A tyrosine on an exposed helix stood at the centre of the binding site on the target, a MerR family DNA-binding transcriptional regulator from Pseudomonadota. Around it lay arginines, a histidine, threonines and a patch of aliphatic side chains. A 92-residue minibinder was modelled against this surface, facing it with its first and third helices.

Target sequence: MITSLTIQQAAKACGLTVHTLRYYERIGLIGPVPRQANRHRLYHAEDMQWLEFLLKLRTTGLPIAQMLRYAELRRLGNSIESVSERKAMLAQHTRTLEATLINMQQTIAILHGKLAMYTEMERQLNATTATREEYSDDRTAEHPTPPHPPTRR

Starting binder sequence: MSEDDKEEIIDRVIDAGLAFILAREASDGPPSPASNRAEMRFMETMAETLGELRDEGVEALQEVVDVIKSVVKESNNPNLQRVAEDALAPFQ

The predicted pose of the binder on its target:
């Protein structure tokens, strides 16, 4: 468990530049982060957990205005108003992500069908190249179509 | 040019970029007069600060340009990336 990090260590751990972390601090996504007497910023475990969460929101498409609002509400504490608004923001984002997941699953199913088609084409082409027998007989010479989902229940 | 002066330039550019992002998000579709004004201010801020920096030296300019490119890339915002690329072109 990491107890505290310099800004350089925190940036490395998150895959960001130090300038991006300073930017996040200035706009209020993170912070305030306490400085030591020698002006070094320290990131504690809670700061790193929060930053990791912010990055998941950003990479999954939450607009910056909503990320800023969420961060503001978090700093205000756990009043019913703050907790309810944060919950509503995450619930809506989750619904958006769930819709995206369904679309991705459908695309993956289509791609599996295409891959099965090309696997069969490879088998047919390799058989033609390797066989000493005549290829020209009519063994359903039609080209493969994308397969249906398996008929198994 | 001091490190503090370079950081101040970087901060001014990034602040203007954030103002543009927020205005562009608020327009919810096509650009609005507010987002167009914020875009213009962002480009003007970049031209002013980077033009002054170019007069001081190519090495300092390159350092600041590289930082701005990294922050813009890390924003994951296509509108900011497009406008910043256009604004940086004269300085590369």
């Amino acid at each position: 468990m990491i107890t505290s990090l310099t800004i350089q260590q925190a940036a490395k751990a998150c895959g960001l530049t130090v300038h991006t972390l300073r930017y996040y601090e200035r706009i209020g996504l993170i912070g305030p982060v306490p400085r030591q007497a020698n002006r070094h910023r320290l990131y504690h475990a809670e700061d790193m957990q929060w930053l990791e969460f912010l990055l998941k929101l950003r990479t999954t498409g939450l607009p910056i205005a909503q990320m800023l609002r969420y961060a503001e509400l978090r700093r205000l504490g756990n009043s019913i108003e703050s907790v309810s608004e944060r919950k509503a923001m995450l619930a809506q984002h989750t619904r958006t992500l769930e819709a995206t997941l369904i679309n991705m699953q459908q695309t993956i199913a289509i791609l599996h069908g295409k891959l099965a088609m090309y696997t069969e084409m490879e088998r047919q082409l390799n058989a033609t190249t390797a066989t000493r027998e005549e290829y020209s007989d009519d063994r359903t010479a039609e080209h493969p179509t994308p397969p249906h989902p398996p008929t198994r229940r | 040019m001091s490190e503090d002066d370079k950081e101040e330039i970087i901060d001014r550019v990034i602040d203007a970029g954030l103002a543009f992002i927020l205005a562009r998000e608020a327009s919810d579709g096509p650009p609005s007069p507010a987002s167009n004004r914020a875009e213009m201010r962002f480009m003007e801020t970049m031209a002013e600060t980077l033009g002054e920096l170019r007069d001081e030296g190519v090495e300092a300019l390159q350092e600041v340009v590289d930082v701005i490119k990294s922050v813009v890339k890390e924003s994951n915002n296509p509108n900011l990336q497009r406008v910043a690329e256009d604004a940086l072109a004269p300085f590369q």

All structures and effects on binding were computed from a model's assessment of the interface, and none was measured. Each variant was made from, and compared with, the best design so far, termed the reference.

## Variant 1: Ile14Met

Ile14, in the binder's first helix, rested against the central tyrosine, target Tyr23. Its substitution by methionine was computed to be unfavorable. The variant could not be placed on the target with confidence, so no new contacts were available to explain the result.

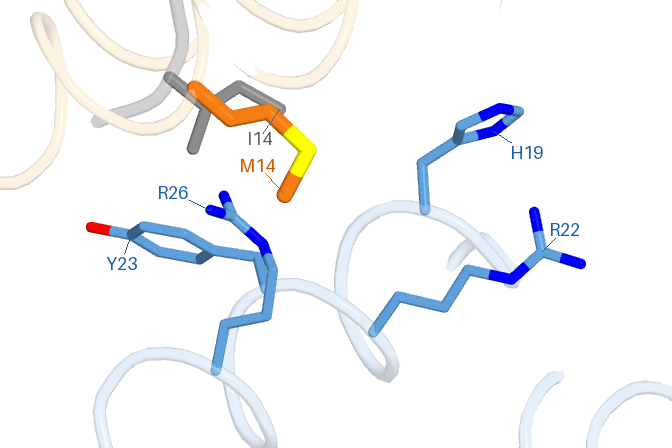
Ile14Met laid onto the reference pose, with the old side chain gray, the new one orange, and target His19, Arg22, Tyr23 and Arg26 blue. Only one of the repeated predictions is pictured each time, with dashes for its possible hydrogen bonds; the text goes by what most predictions agree on, which may be fewer bonds.

## Variant 2: Glu25Leu

Leucine replaced binder Glu25, which lay against target Pro63 and Ile64 and hydrogen-bonded to the backbone of Ile64 and Ala65. Predicted binding was reduced, and no reliable pose emerged. Backbone amides at the start of a helix are good partners for a carboxylate, and leucine presumably left them unsatisfied.

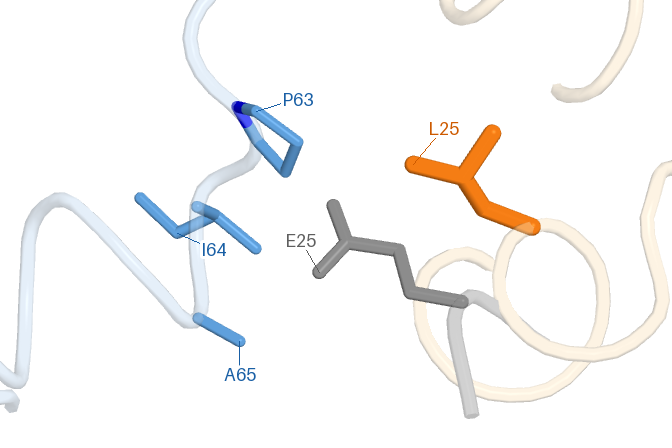
Glu25Leu superimposed on the reference pose beside target Pro63, Ile64 and Ala65.

## Variant 3: Ile14Tyr/Ile21Val

Two isoleucines of the first helix were substituted together: Ile14, which contacted target Tyr23, and Ile21, which contacted target Ile64. The modelled interface deteriorated, and the binder's placement was uncertain. A rigid aromatic ring may have been hard to accommodate at position 14, although the effects of the two substitutions could not be separated.

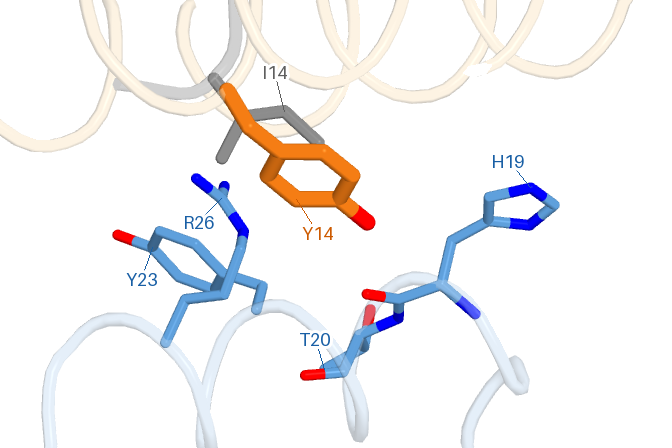
Ile14Tyr laid onto the reference pose among target His19, Thr20, Tyr23 and Arg26.

## Variant 4: Ile21Val/Val67Ala

This variant shortened binder Ile21, next to target Ile64, and binder Val67, which met target His19 from the third helix. The modelled interaction became much stronger. Ala67 still lay against His19, whereas Val21 only grazed Ile64. Elsewhere, binder Glu7 settled against target Arg22, binder Leu18 reached target Ile64, and the backbone of binder Ile14 gained a hydrogen bond to target Tyr23.

Smaller side chains probably allowed the helices to seat more closely, but neither substitution could be credited alone. Both were carried forward in the new reference.

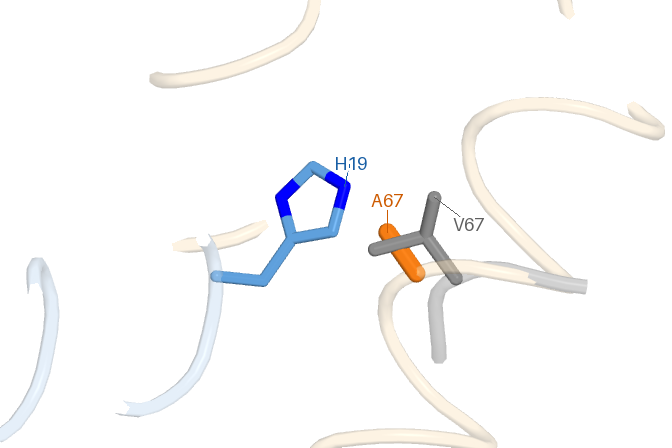
Val67Ala beside target His19.

## Variant 5: Glu25Phe/Ser70Tyr

Aromatic residues replaced binder Glu25, which touched target Pro63 and bonded to the backbone of Ile64 and Ala65, and binder Ser70, which hydrogen-bonded to target Thr17. The pair was predicted to diminish binding sharply. The binder adopted a different pose in which neither ring found a steady partner. Lost hydrogen bonds or added bulk, at either position, could have been responsible.

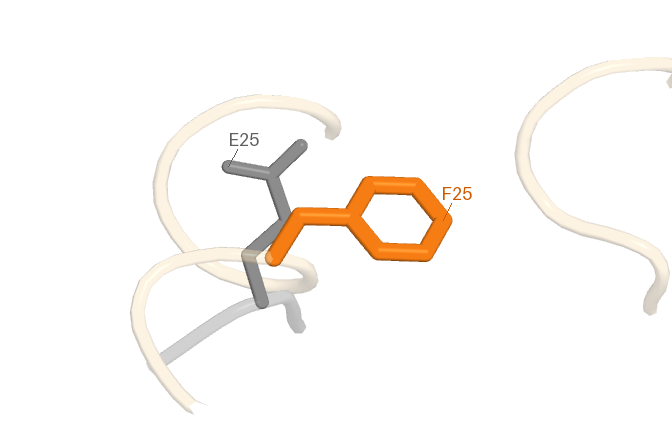
Glu25Phe, with the reference binder laid onto the new pose and no target residue near enough to draw.

## Variant 6: Ile14Met

Methionine was again substituted for binder Ile14, which now engaged target Tyr23 through both its side chain and its backbone. Predicted binding was greatly reduced, and the complex had no dependable arrangement. In this background the stiffer, branched isoleucine may have helped to fix the pose, though the contacts did not establish a cause.

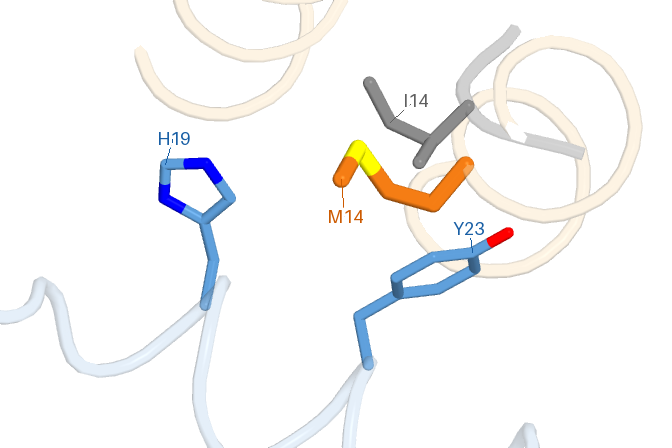
Ile14Met with target His19 and Tyr23.

## Variant 7: Glu25Asp

Aspartate preserved the charge of binder Glu25 while shortening the side chain that extended past target Pro63 to the backbone of Ile64 and Ala65. The substitution was computed to be highly unfavorable, and no convincing pose was found. Charge alone therefore seemed insufficient: the carboxylate probably needed the full length of glutamate to reach the backbone amides.

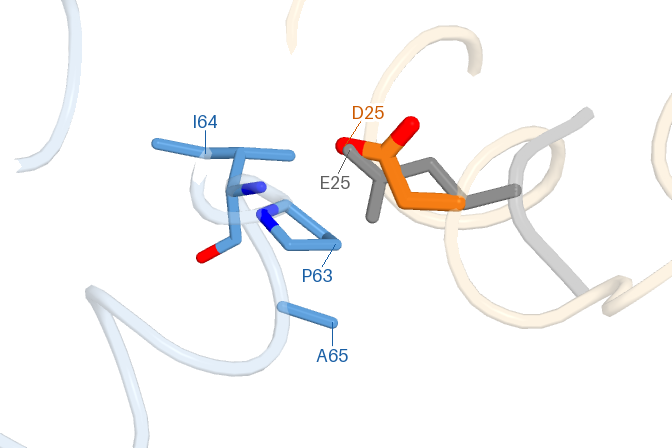
Glu25Asp placed on the reference pose next to target Pro63, Ile64 and Ala65.

## Variant 8: Ile10Asn

Asparagine replaced Ile10, a first-helix residue that only brushed target His19 in the reference. The modelled interface deteriorated severely, leaving the binder without a well-defined position. So light a contact did not explain the size of the effect. Asparagine is polar and a poor helix former, and it may have disturbed the binder's own structure.

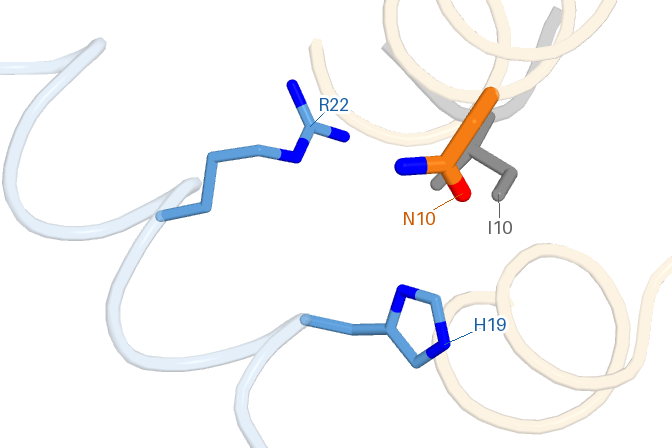
Ile10Asn overlaid on the reference pose near target His19 and Arg22.

## Variant 9: Asn76Gly

Asn76, in a binder loop following the third helix, made glancing contact with target Arg58 and Thr59. Its substitution by glycine was predicted to boost binding. Gly76 had no persistent contact with the target, so the gain was probably indirect. Glycine may have relaxed the loop or removed an awkward side chain from the rim of the interface. This variant became the reference.

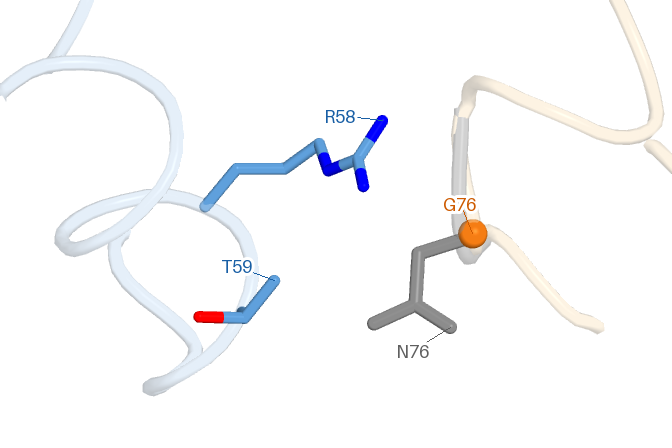
Asn76Gly alongside target Arg58 and Thr59.

## Variant 10: Asp11Val/Asp15Ile

Branched hydrophobic residues replaced two aspartates of the first helix. Asp11 had formed salt bridges with target Arg22 and Arg26, while Asp15 had paired with Arg26 and hydrogen-bonded to target Tyr23. The modelled interaction became far weaker. The binder took up another pose, with neither new side chain steadily engaged. The arginines apparently favored acidic partners, although the share of each aspartate remained unresolved.

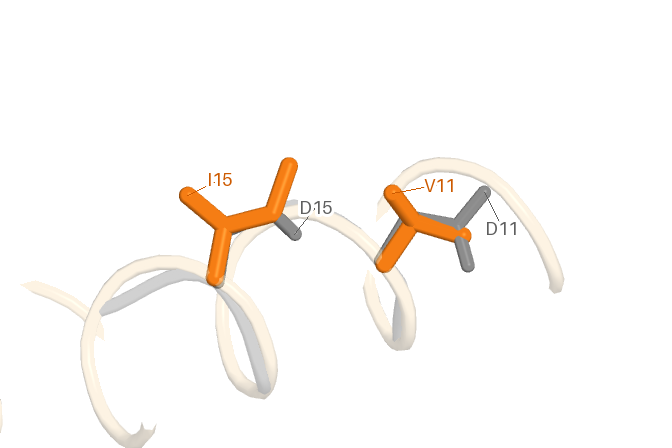
Asp11Val/Asp15Ile, with the reference binder superimposed on the new pose and no target residue within drawing range.

## Variant 11: Leu22Gly

Glycine removed the side chain of binder Leu22, which had covered target Ile64 and Ala65. Predicted binding was markedly reduced. Gly22 made no lasting contact and the pose shifted: binder Ile14 lost its hold on target Tyr23, and binder Leu18 left target Ile64. Binder Val71 and Glu74 met Tyr23 instead, and Glu74 hydrogen-bonded to target Tyr24.

The leucine probably helped to anchor the first helix on the aliphatic patch, and glycine may also have loosened the helix itself.

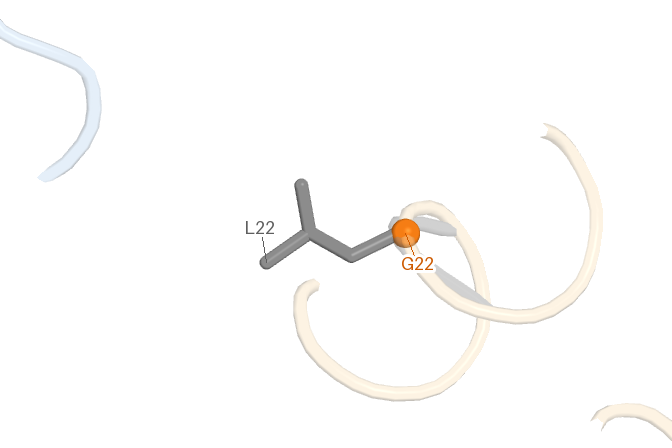
Leu22Gly, with the reference binder laid onto the new pose and no target residue close enough to appear.

## Variant 12: Glu74Asn

Asparagine replaced Glu74 in the third helix. The glutamate had nestled against target Leu16, Thr17 and Thr20, hydrogen-bonding to the threonine side chains and the Thr17 backbone, while its own backbone bonded to target Arg58. The substitution was computed to be strongly unfavorable, and the binder could not be positioned reliably. A shorter, neutral amide was probably unable to reach and satisfy this cluster of donors.

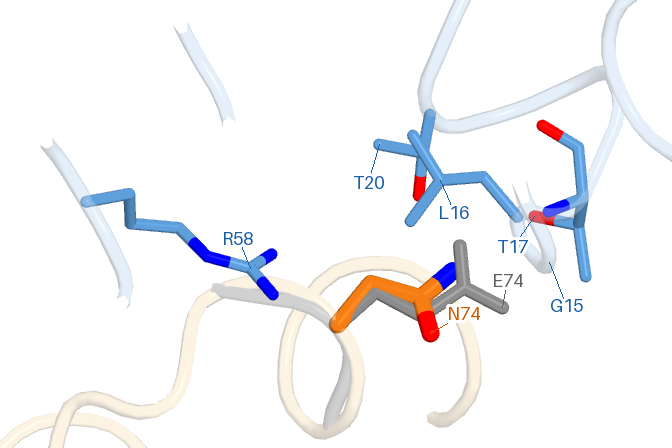
Glu74Asn set on the reference pose among target Gly15, Leu16, Thr17, Thr20 and Arg58.

## Variant 13: Ile14Met

Methionine was introduced into the reference carrying Gly76, in which binder Ile14 still leaned on target Tyr23 and bonded to it through the backbone. The modelled interface improved, and the variant became the reference.

Met14 retained the same interactions, so the contacts did not account for the gain, although a flexible side chain might have fitted the ring more closely. This variant differed from variant 6 only by Asn76Gly. The predicted value of methionine thus appeared to depend on the rest of the binder, including a residue distant in sequence.

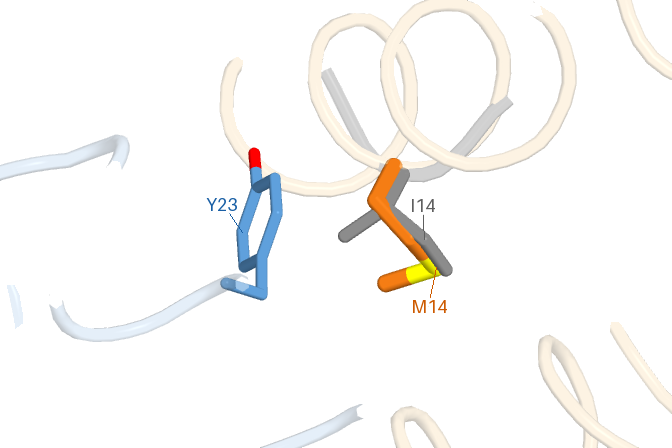
Ile14Met against target Tyr23.

## Variant 14: Leu22Ala/Ser70Asn

Alanine replaced binder Leu22, which sat on target Ile64 and Ala65, and asparagine replaced binder Ser70, a hydrogen-bond partner of target Thr17. Together they were predicted to diminish binding substantially, and no trustworthy pose resulted. A loss of hydrophobic cover would have been consistent with Leu22Gly, but crowding by Asn70 could also have contributed.

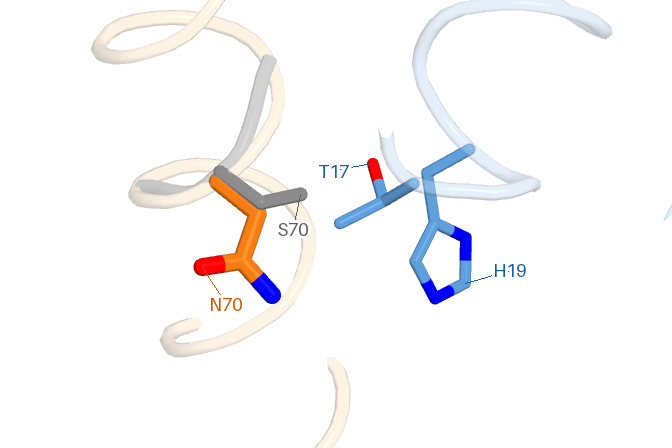
Ser70Asn laid onto the reference pose by target Thr17 and His19.

## Variant 15: Glu25Ile

Isoleucine took the place of binder Glu25, which contacted target Pro63 and Ile64 and bonded to the backbone of Ile64 and Ala65. The modelled interaction weakened greatly, and its geometry became uncertain. Like leucine and phenylalanine, isoleucine has no side-chain hydrogen-bond acceptor, which supported the inference that this spot called for a polar group despite its hydrophobic surroundings.

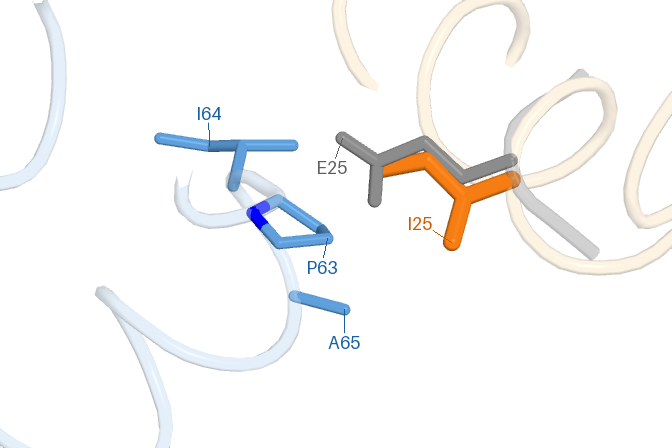
Glu25Ile superimposed on the reference pose with target Pro63, Ile64 and Ala65.

## Variant 16: Leu18Val

Valine was substituted for Leu18, which projected from the first helix into the patch formed by target Ile27, Ile64 and Leu68. Predicted binding was much reduced, with no secure placement of the binder. Valine is also hydrophobic, but it was probably too short to span these residues, and its branching near the backbone is less suited to a helix.

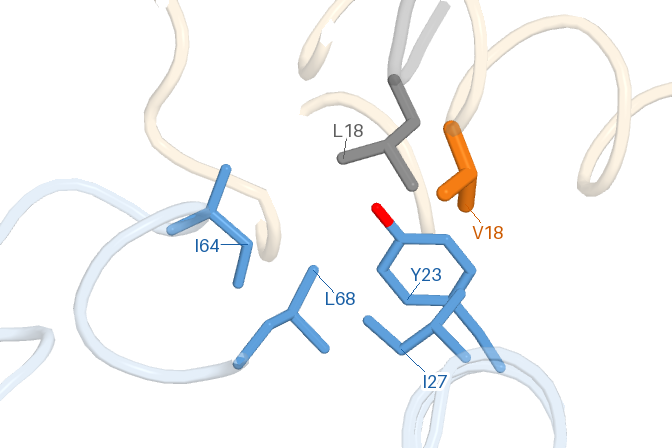
Leu18Val with target Tyr23, Ile27, Ile64 and Leu68.

## The preferred design and the requirements of the site

The best design overall was variant 13, which carried Ile14Met/Ile21Val/Val67Ala/Asn76Gly. Its predicted binding was greatly improved over that of the starting design, and its interface was modelled with confidence.

Final binder sequence: MSEDDKEEIIDRVMDAGLAFVLAREASDGPPSPASNRAEMRFMETMAETLGELRDEGVEALQEVVDAIKSVVKESGNPNLQRVAEDALAPFQ

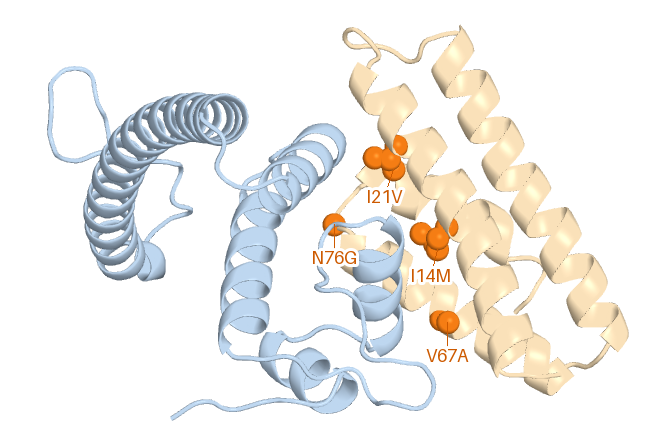
The whole final complex, with the target pale blue, the binder pale orange and the side chains that differ from the start shown as orange spheres.

The predictions favored a hydrophobic centre bordered by precisely placed carboxylates. At the centre, binder Leu18 and Leu22 covered the aliphatic patch around target Ile64, and position 14 lay against target Tyr23. Methionine was preferred there only in the background containing Gly76, and isoleucine in the others tested. At the borders, binder Glu25 reached the target backbone at Ile64 and Ala65, and binder Glu74 engaged target Thr17 and Thr20. Binder Asp11 and Asp15, tested only as a pair, complemented target Arg22 and Arg26.

Small residues were favored at the binder's remaining varied contact sites: Val21 and Ala67 in combination, and glycine in the loop at position 76. Serine remained at position 70, although it was never varied alone. The predictions argued against shortening or neutralizing the two glutamates, trimming the two leucines, making the aspartate pair hydrophobic, or replacing the lightly engaged Ile10 with asparagine.